# Fitting a nanobody to a family 2 glycosyl transferase

A surface that mixes aromatic rings with charged groups poses a double problem: a binder must cover the rings without stranding the charges away from water. This site on a family 2 glycosyl transferase, built mostly from loops and helices, presented such a surface.

Target sequence: MVSCTVCMIAKNEGPYLLEWVAYYRSLGFTKIVVYENNSTDRSAGILRKLASRKYIQHRTWKLGKYESPQITAYEDMVSRAETDWLLFVDCDEFLVMNKGSLFSMLEHIHPETDISAIGINWRVFGSSSNLVSDGRPVIERFVRASEPNFEANKHLKSFLRVGSIGAAIDMHLSDVTGRVVYADGSPLELESRGRASEIKFDVAQMNHYFGKTPEEYANKMLRGQGGAGENNHLKYWYNQELFQYHDRNEIEDLGALAHLDSVRSFIRENA

Starting nanobody: EVQLVESGGGLVQAGGSLRLSCVASGILFNPDAMAWYRQPPGNERDWVATIVYEVAIYADSVKGRFTVSRDNAKNTLYLQMNSLEPEDTATYYCWDDLRYIWGQGTLVTVSS

In silico complex, binder last:
Amino acid sequence: MVSCTVCMIAKNEGPYLLEWVAYYRSLGFTKIVVYENNSTDRSAGILRKLASRKYIQHRTWKLGKYESPQITAYEDMVSRAETDWLLFVDCDEFLVMNKGSLFSMLEHIHPETDISAIGINWRVFGSSSNLVSDGRPVIERFVRASEPNFEANKHLKSFLRVGSIGAAIDMHLSDVTGRVVYADGSPLELESRGRASEIKFDVAQMNHYFGKTPEEYANKMLRGQGGAGENNHLKYWYNQELFQYHDRNEIEDLGALAHLDSVRSFIRENA
Amino acid sequence: EVQLVESGGGLVQAGGSLRLSCVASGILFNPDAMAWYRQPPGNERDWVATIVYEVAIYADSVKGRFTVSRDNAKNTLYLQMNSLEPEDTATYYCWDDLRYIWGQGTLVTVSS
Repeated sequence: MVSCTVCMIAKNEGPYLLEWVAYYRSLGFTKIVVYENNSTDRSAGILRKLASRKYIQHRTWKLGKYESPQITAYEDMVSRAETDWLLFVDCDEFLVMNKGSLFSMLEHIHPETDISAIGINWRVFGSSSNLVSDGRPVIERFVRASEPNFEANKHLKSFLRVGSIGAAIDMHLSDVTGRVVYADGSPLELESRGRASEIKFDVAQMNHYFGKTPEEYANKMLRGQGGAGENNHLKYWYNQELFQYHDRNEIEDLGALAHLDSVRSFIRENA
Repeated sequence: EVQLVESGGGLVQAGGSLRLSCVASGILFNPDAMAWYRQPPGNERDWVATIVYEVAIYADSVKGRFTVSRDNAKNTLYLQMNSLEPEDTATYYCWDDLRYIWGQGTLVTVSS
């Protein structure tokens, strides 16, 4: 009954797209929309195949080098949105329901029409001591995360009530006309835009697999140089300190594995 | 409309310090990646420092002398420049890596 769209923009995410789509399908989203921005790997081909099989809506997103692909794509998504709720996530972000289902959360909150956004805190995941990819799903390889109070976990990814979205679109929390709540419906106080003053994981969390393995981190930076952008892009994104900061392996967290069988089956059927 | 406005530039003697500010006005502050660049007179624009979430990253030429930081509540990016050298003379620009926006620049002149 309550409907929700999940939306992502991808560039050179070929190794990860089948898993991401499988995962979000298993959560029960009404629509899955993927914008594709000038990929040079297999991303576009994979997305076209998934769209032909009706698993996603695929949108080719071609822009000049001075235009922000994420912001403009998400503005386009808002202009087209037909579901009650909308969630923007990155290809390395996986929603985990710790209590109940996606549907049960939305059914609980949706009737309170002055609630415009549901903020989901990041949970940062490290490499789990893996040095290289062995081809298994991200959710299977990376099972260790930050302590709950890790500062970066204050960052939000937000469900937005479509009719309440304001003019300023953002990756973490867009402007909205009404209240912002945690997944349990309790009031959310912002420390700053897109960052909650308190971290809550009791109902849901957004697993953030920032760096993955050192091999994958290095490859991501090399792939990032292939598009439009600044000549210095490699210098600051290819940084050992940034990887080490996000390589959080303090706590075992197996919640995403509830979806592993569905993910494996989907990859096998669509590879 | 999103605008980035730098301030704090000026004339300073070698060995001195300056603090630059970049205020994001009229829009959401980018909590992900923001950067400082500089363009020396007659030269190309060079990367100086980036802050990505909570992590600061520096060009080798400024490491140990410059500190990038930000105040998300005030929508402000900072560059603290210490032990300034004549080679640091440049117009300094802030950059929003999400929205692909440059500031107008602020001139720093370091005299010997």

Nothing was assayed; all structures and effects on binding were predicted. Numbering runs sequentially along each chain, not by an antibody scheme. Substituted residues belong to the binder, and their contact partners to the target. Each variant was compared with the parent sequence, the best design to that point.

## Val55→Glu + Arg99→Tyr

Val55 in CDR2 lay against target Glu241, Leu242 and Tyr245, while Arg99 in CDR3 formed a salt bridge with Asp170. Where both substitutions were made, predicted affinity fell steeply. Glu55 kept only Leu242, and Tyr99 met Ile71 but lost the bridge. Adding negative charge and removing positive charge probably suited these acidic surroundings poorly.

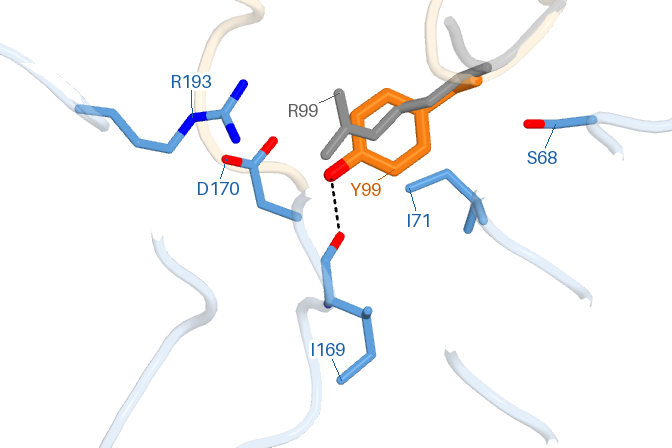
Arg99→Tyr (old side chain gray, new orange) beside target Ile71, Ile169 and Asp170 (blue). Each close-up shows one of several predicted models, with close polar atoms joined by dashes; only those that persist from model to model count as bonds in the text.

## Leu28→His + Glu54→Met

Leu28 in CDR1 touched target Ala168 and Arg193; Glu54 in CDR2 paired with Arg195 and hydrogen-bonded to Tyr245. Against the parent sequence, this variant ranked lower for predicted binding. His28 lost Arg193, and Met54 preserved packing but neither polar bond; either loss could be responsible.

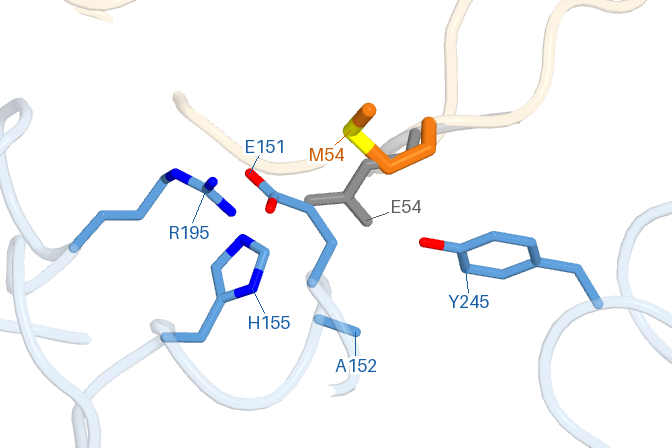
Glu54→Met beside target Glu151, Arg195 and Tyr245.

## Ile57→Val + Tyr100→Phe

Ile57 in CDR2 contacted target Asn239 and Leu242, and Tyr100 in CDR3 lay along Tyr66 to Pro69. Modelled binding was essentially unchanged, and the parent sequence stayed. Val57 gave up Leu242, while Phe100 kept its neighbors and added Asn231, suggesting that the ring sufficed here.

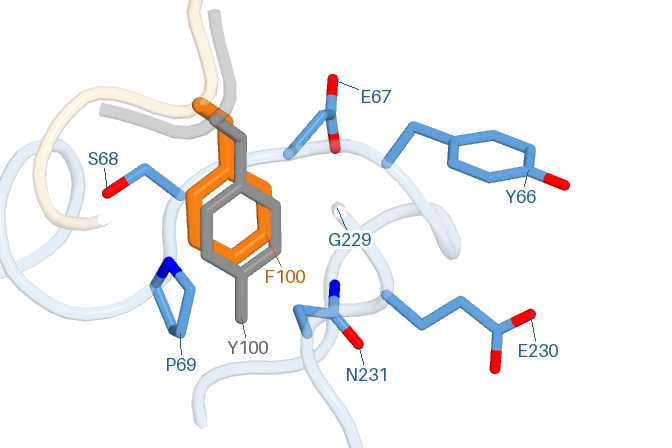
Tyr100→Phe beside target Tyr66, Pro69 and Asn231.

## Val52→Ile + Arg99→Tyr

Val52 in CDR2 touched target Trp237 and Leu242, and Arg99 paired with Asp170. Introduced together, the substitutions were a setback for predicted binding. Ile52 lost Trp237. Tyr99 still bonded to the Ile169 backbone, but its lack of charge may again have contributed.

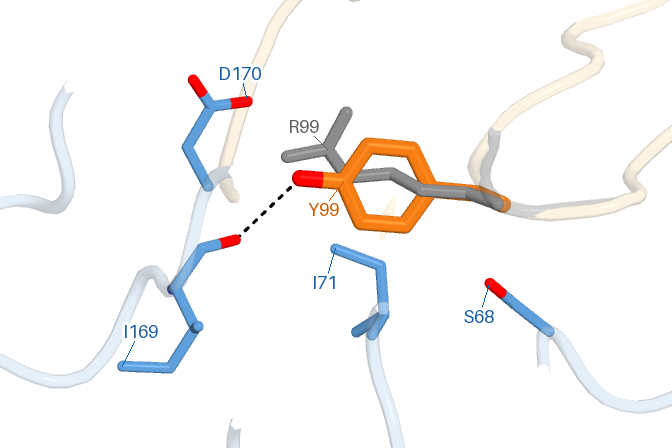
Arg99→Tyr beside target Ile71, Ile169 and Asp170.

## Asn30→Ser + Ile57→Val

Asn30 in CDR1 had no lasting partner, whereas Ile57 touched target Asn239 and Leu242. With these substitutions, the target was expected to be held more tightly, and both were carried forward. Ser30 hydrogen-bonded to Asp170, Val57 exchanged Leu242 for Trp237, and binder Tyr53 gained a hydrogen bond to His172. The new bonds plausibly helped, although neither substitution was tested alone.

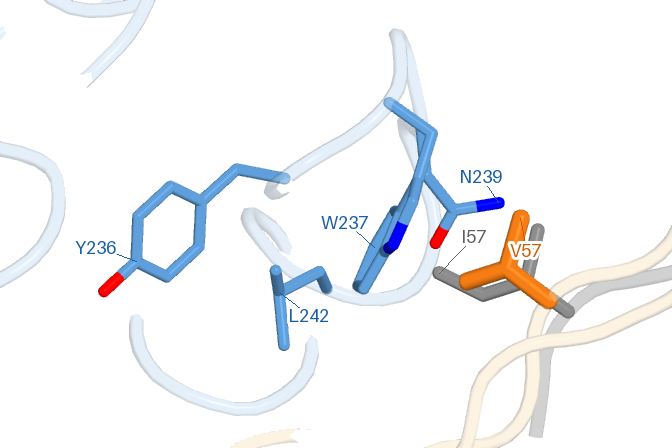
Ile57→Val beside target Trp237, Asn239 and Leu242.

## Ser30→Asn + Leu98→Lys

Ser30 bonded to target Asp170, and Leu98 in CDR3 rested against Gln70, Ile71 and Met171. Where both were replaced, computed affinity dropped. Lys98 formed a salt bridge with Asp170, but Asn30 only grazed Arg193, and binder Tyr53 lost His172. The new charge pair apparently could not repay the missing hydrogen bonds.

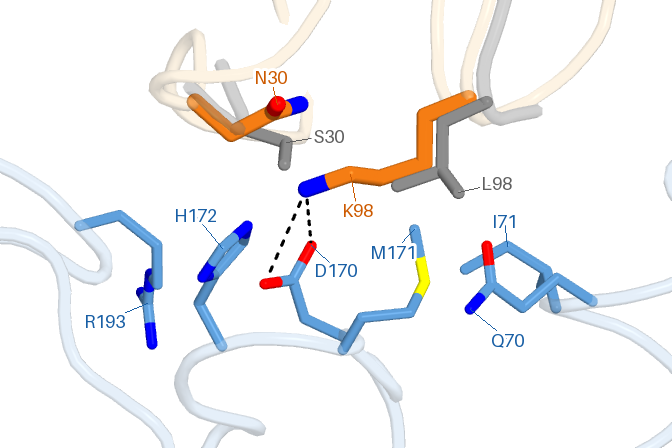
Ser30→Asn + Leu98→Lys beside target Ile71, Asp170 and Arg193.

## Ser30→Asn + Tyr53→Phe

Ser30 bonded to target Asp170; Tyr53 in CDR2 lay against Trp122 and His155 and bonded to His172. Benchmarked against the parent sequence, the variant ranked far lower for predicted binding. Phe53 kept Trp122 and His155 and reached His246, but both bonds vanished and the nanobody shifted. The two hydroxyls probably helped fix its position.

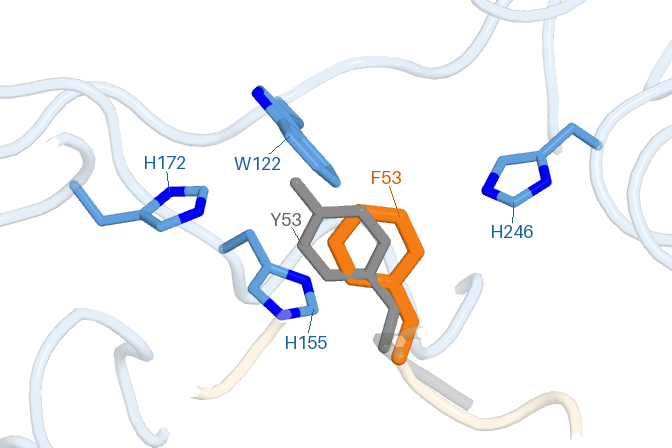
Tyr53→Phe beside target Trp122, His155, His172 and His246.

## Ser30→Ile + Tyr100→Thr

Ser30 engaged target Asp170, while Tyr100 covered Tyr66 to Pro69 and now bonded to the Ala228 and Gly229 backbone. Modelled binding was severely impaired. Ile30 found no stable partner, Thr100 bonded to the Tyr66 and Glu67 backbone, and the binder moved. Isoleucine cannot replace a hydroxyl's hydrogen bond, and threonine was probably too short to span both loops.

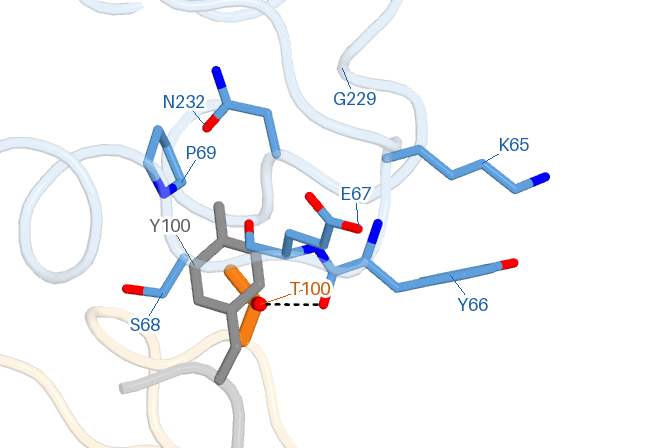
Tyr100→Thr beside target Tyr66, Glu67 and Gly229.

## Ser30→His + Pro31→Ser

Next to the bond from Ser30 to target Asp170, Pro31 touched His155 and His172. This pair of substitutions set predicted binding back. His30 merely brushed Asp170; Ser31 bonded to His155 but, like binder Tyr53, lost His172. A small hydroxyl beside a rigid proline seemingly fitted better.

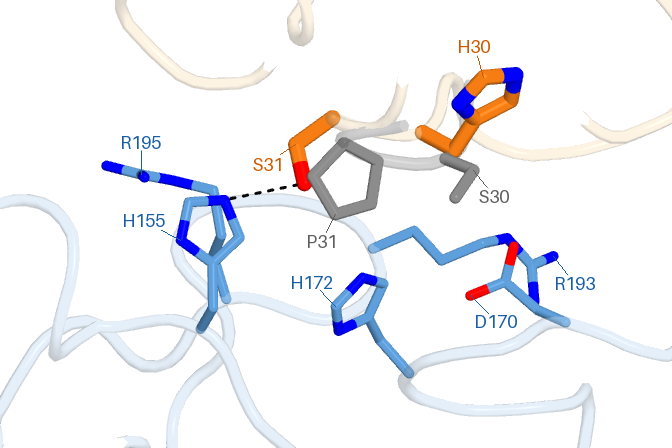
Ser30→His + Pro31→Ser beside target His155, Asp170 and His172.

## Tyr53→Leu + Val55→Thr

Tyr53 contacted target Trp122, His155 and His172, and Val55 touched Leu242 and Tyr245. With both replaced, the target was expected to be held much more weakly. Leu53 lost His172 and Thr55 lost Tyr245. Leucine's missing hydroxyl and threonine's polarity against a hydrophobic patch were both plausible causes.

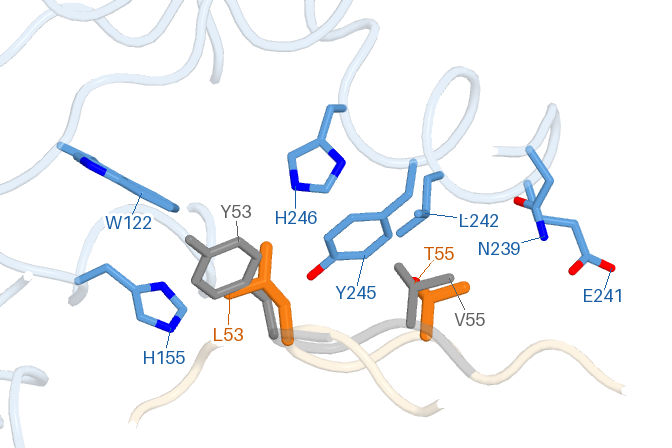
Tyr53→Leu + Val55→Thr beside target Trp122, His172, Leu242 and Tyr245.

## Val52→Phe + Leu98→Ala

Val52 now touched only target Leu242, while Leu98 contacted Gln70, Ile71 and Met171. Where these substitutions were made, predicted affinity climbed, and both entered the parent sequence. Phe52 reached Phe210, Trp237, Tyr238 and His246 as well as Leu242. Ala98 kept Met171 and a backbone hydrogen bond to Ser68. Filling the aromatic pocket was a likely benefit, though the two contributions were not separated.

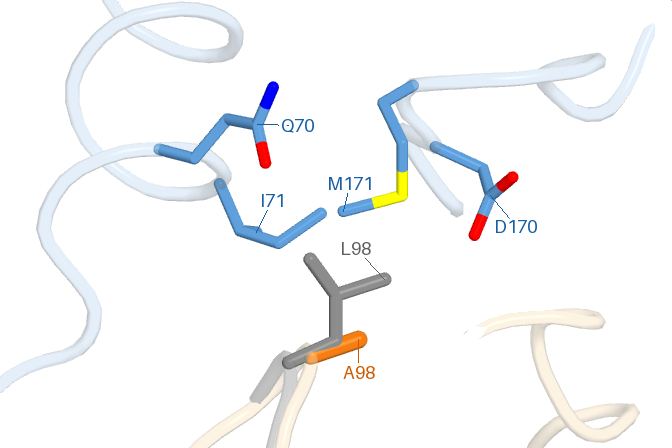
Leu98→Ala beside target Gln70, Ile71 and Met171.

## Tyr53→Leu + Arg99→Leu

Tyr53 bonded to target His172, and Arg99 to Asp170 and the Ile169 backbone. The variant ranked far below the parent sequence for computed binding. Leu53 touched His155 and Tyr245, Leu99 touched only Arg193, and binder Ser30 lost Asp170 in a shifted pose. Hydrocarbon side chains apparently could not sustain this polar network.

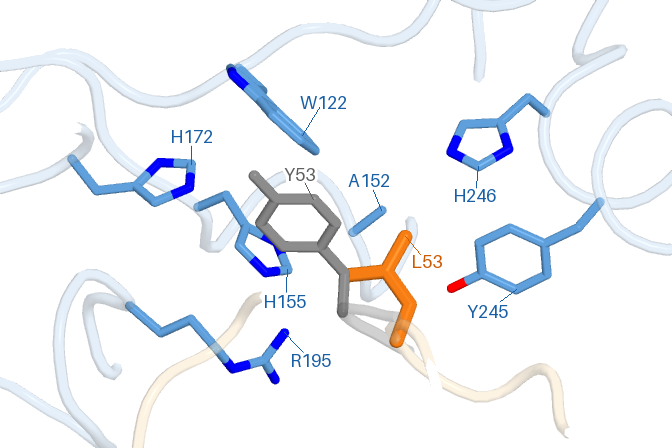
Tyr53→Leu beside target His155, His172 and Tyr245.

## Ala56→Pro + Ala98→Pro

Ala56 in CDR2 made no persistent contact; Ala98 touched target Met171 and bonded to Ser68. Predicted binding improved, and both prolines were kept. Their own contacts were unchanged and did not explain the gain, though proline may have stiffened the loops. Binder Glu54 gave up bonds to His155 and Arg195 for Tyr245 and the Ala152 backbone, and its charge no longer crowded that of target Glu151.

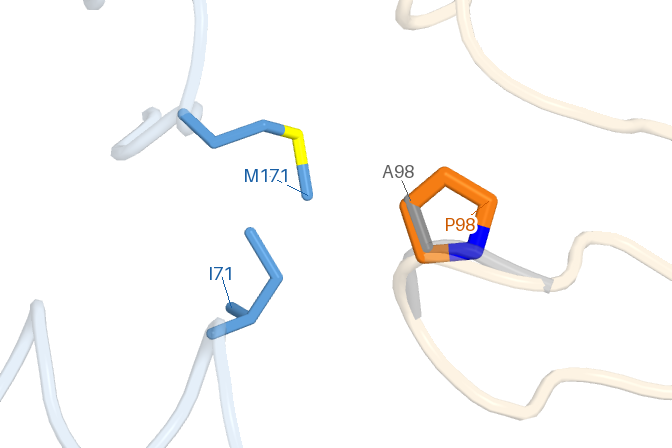
Ala98→Pro beside target Ile71 and Met171.

## Leu28→Trp + Glu54→His

Leu28 bonded through its backbone to target Arg193, and Glu54 bonded to Ala152 and Tyr245. With these substitutions, a weaker hold on the target was predicted. Trp28 preserved the backbone bond, but His54 only skimmed His155 and Arg195, suggesting a cost in losing glutamate's contacts.

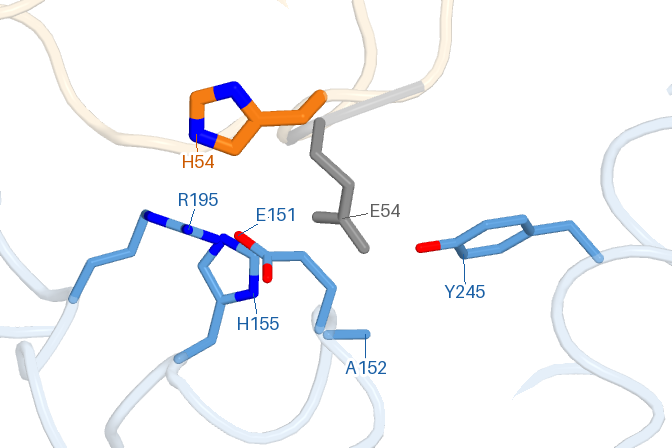
Glu54→His beside target Ala152, His155, Arg195 and Tyr245.

## Glu54→Trp + Val55→Met

Glu54 sat against target Glu151, Ala152 and Tyr245, and Val55 against Leu242 and Tyr245. Where both were enlarged, modelled affinity declined. Met55 kept its partners, Trp54 lay on His155 and Arg195 without hydrogen bonds, and binder Phe52 lost His246. Bulk was probably a poor replacement for polar bonding.

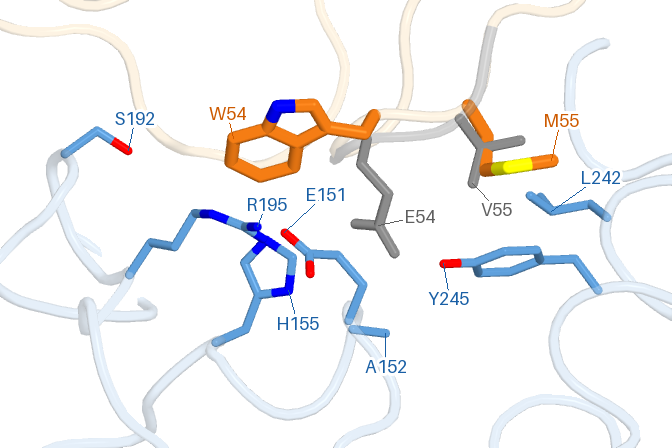
Glu54→Trp + Val55→Met beside target His155, Arg195, Leu242 and Tyr245.

## What the target wants from a binder

The best design carried Asn30→Ser + Val52→Phe + Ala56→Pro + Ile57→Val + Leu98→Pro. Its predicted binding was far better than that of the start, and its interface was modelled with confidence.

Final sequence: EVQLVESGGGLVQAGGSLRLSCVASGILFSPDAMAWYRQPPGNERDWVATIFYEVPVYADSVKGRFTVSRDNAKNTLYLQMNSLEPEDTATYYCWDDPRYIWGQGTLVTVSS

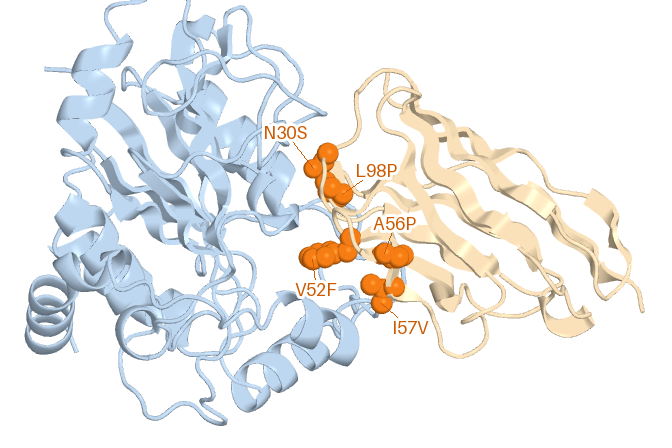
The final complex, with the target pale blue, the binder pale orange and side chains that differ from the start as orange spheres.

The predictions favored aromatic side chains at three binder positions: phenylalanine at 52 in the pocket around target Trp237, tyrosine at 53 bonding to His172, and a ring at 100 spanning two target loops. Around these, they favored Ser30 facing target Asp170, Pro31 against the histidines, a hydrogen-bonding glutamate at 54, compact valines at 55 and 57, prolines at 56 and 98, and arginine at 99, although its salt bridge was absent from the final model.

Because substitutions came in pairs, each preference remained an inference. On that basis, the predictions argued against larger residues at 30, leucine at 53, uncharged replacements at 54 or 99, polar groups at 55, and a short side chain at 100.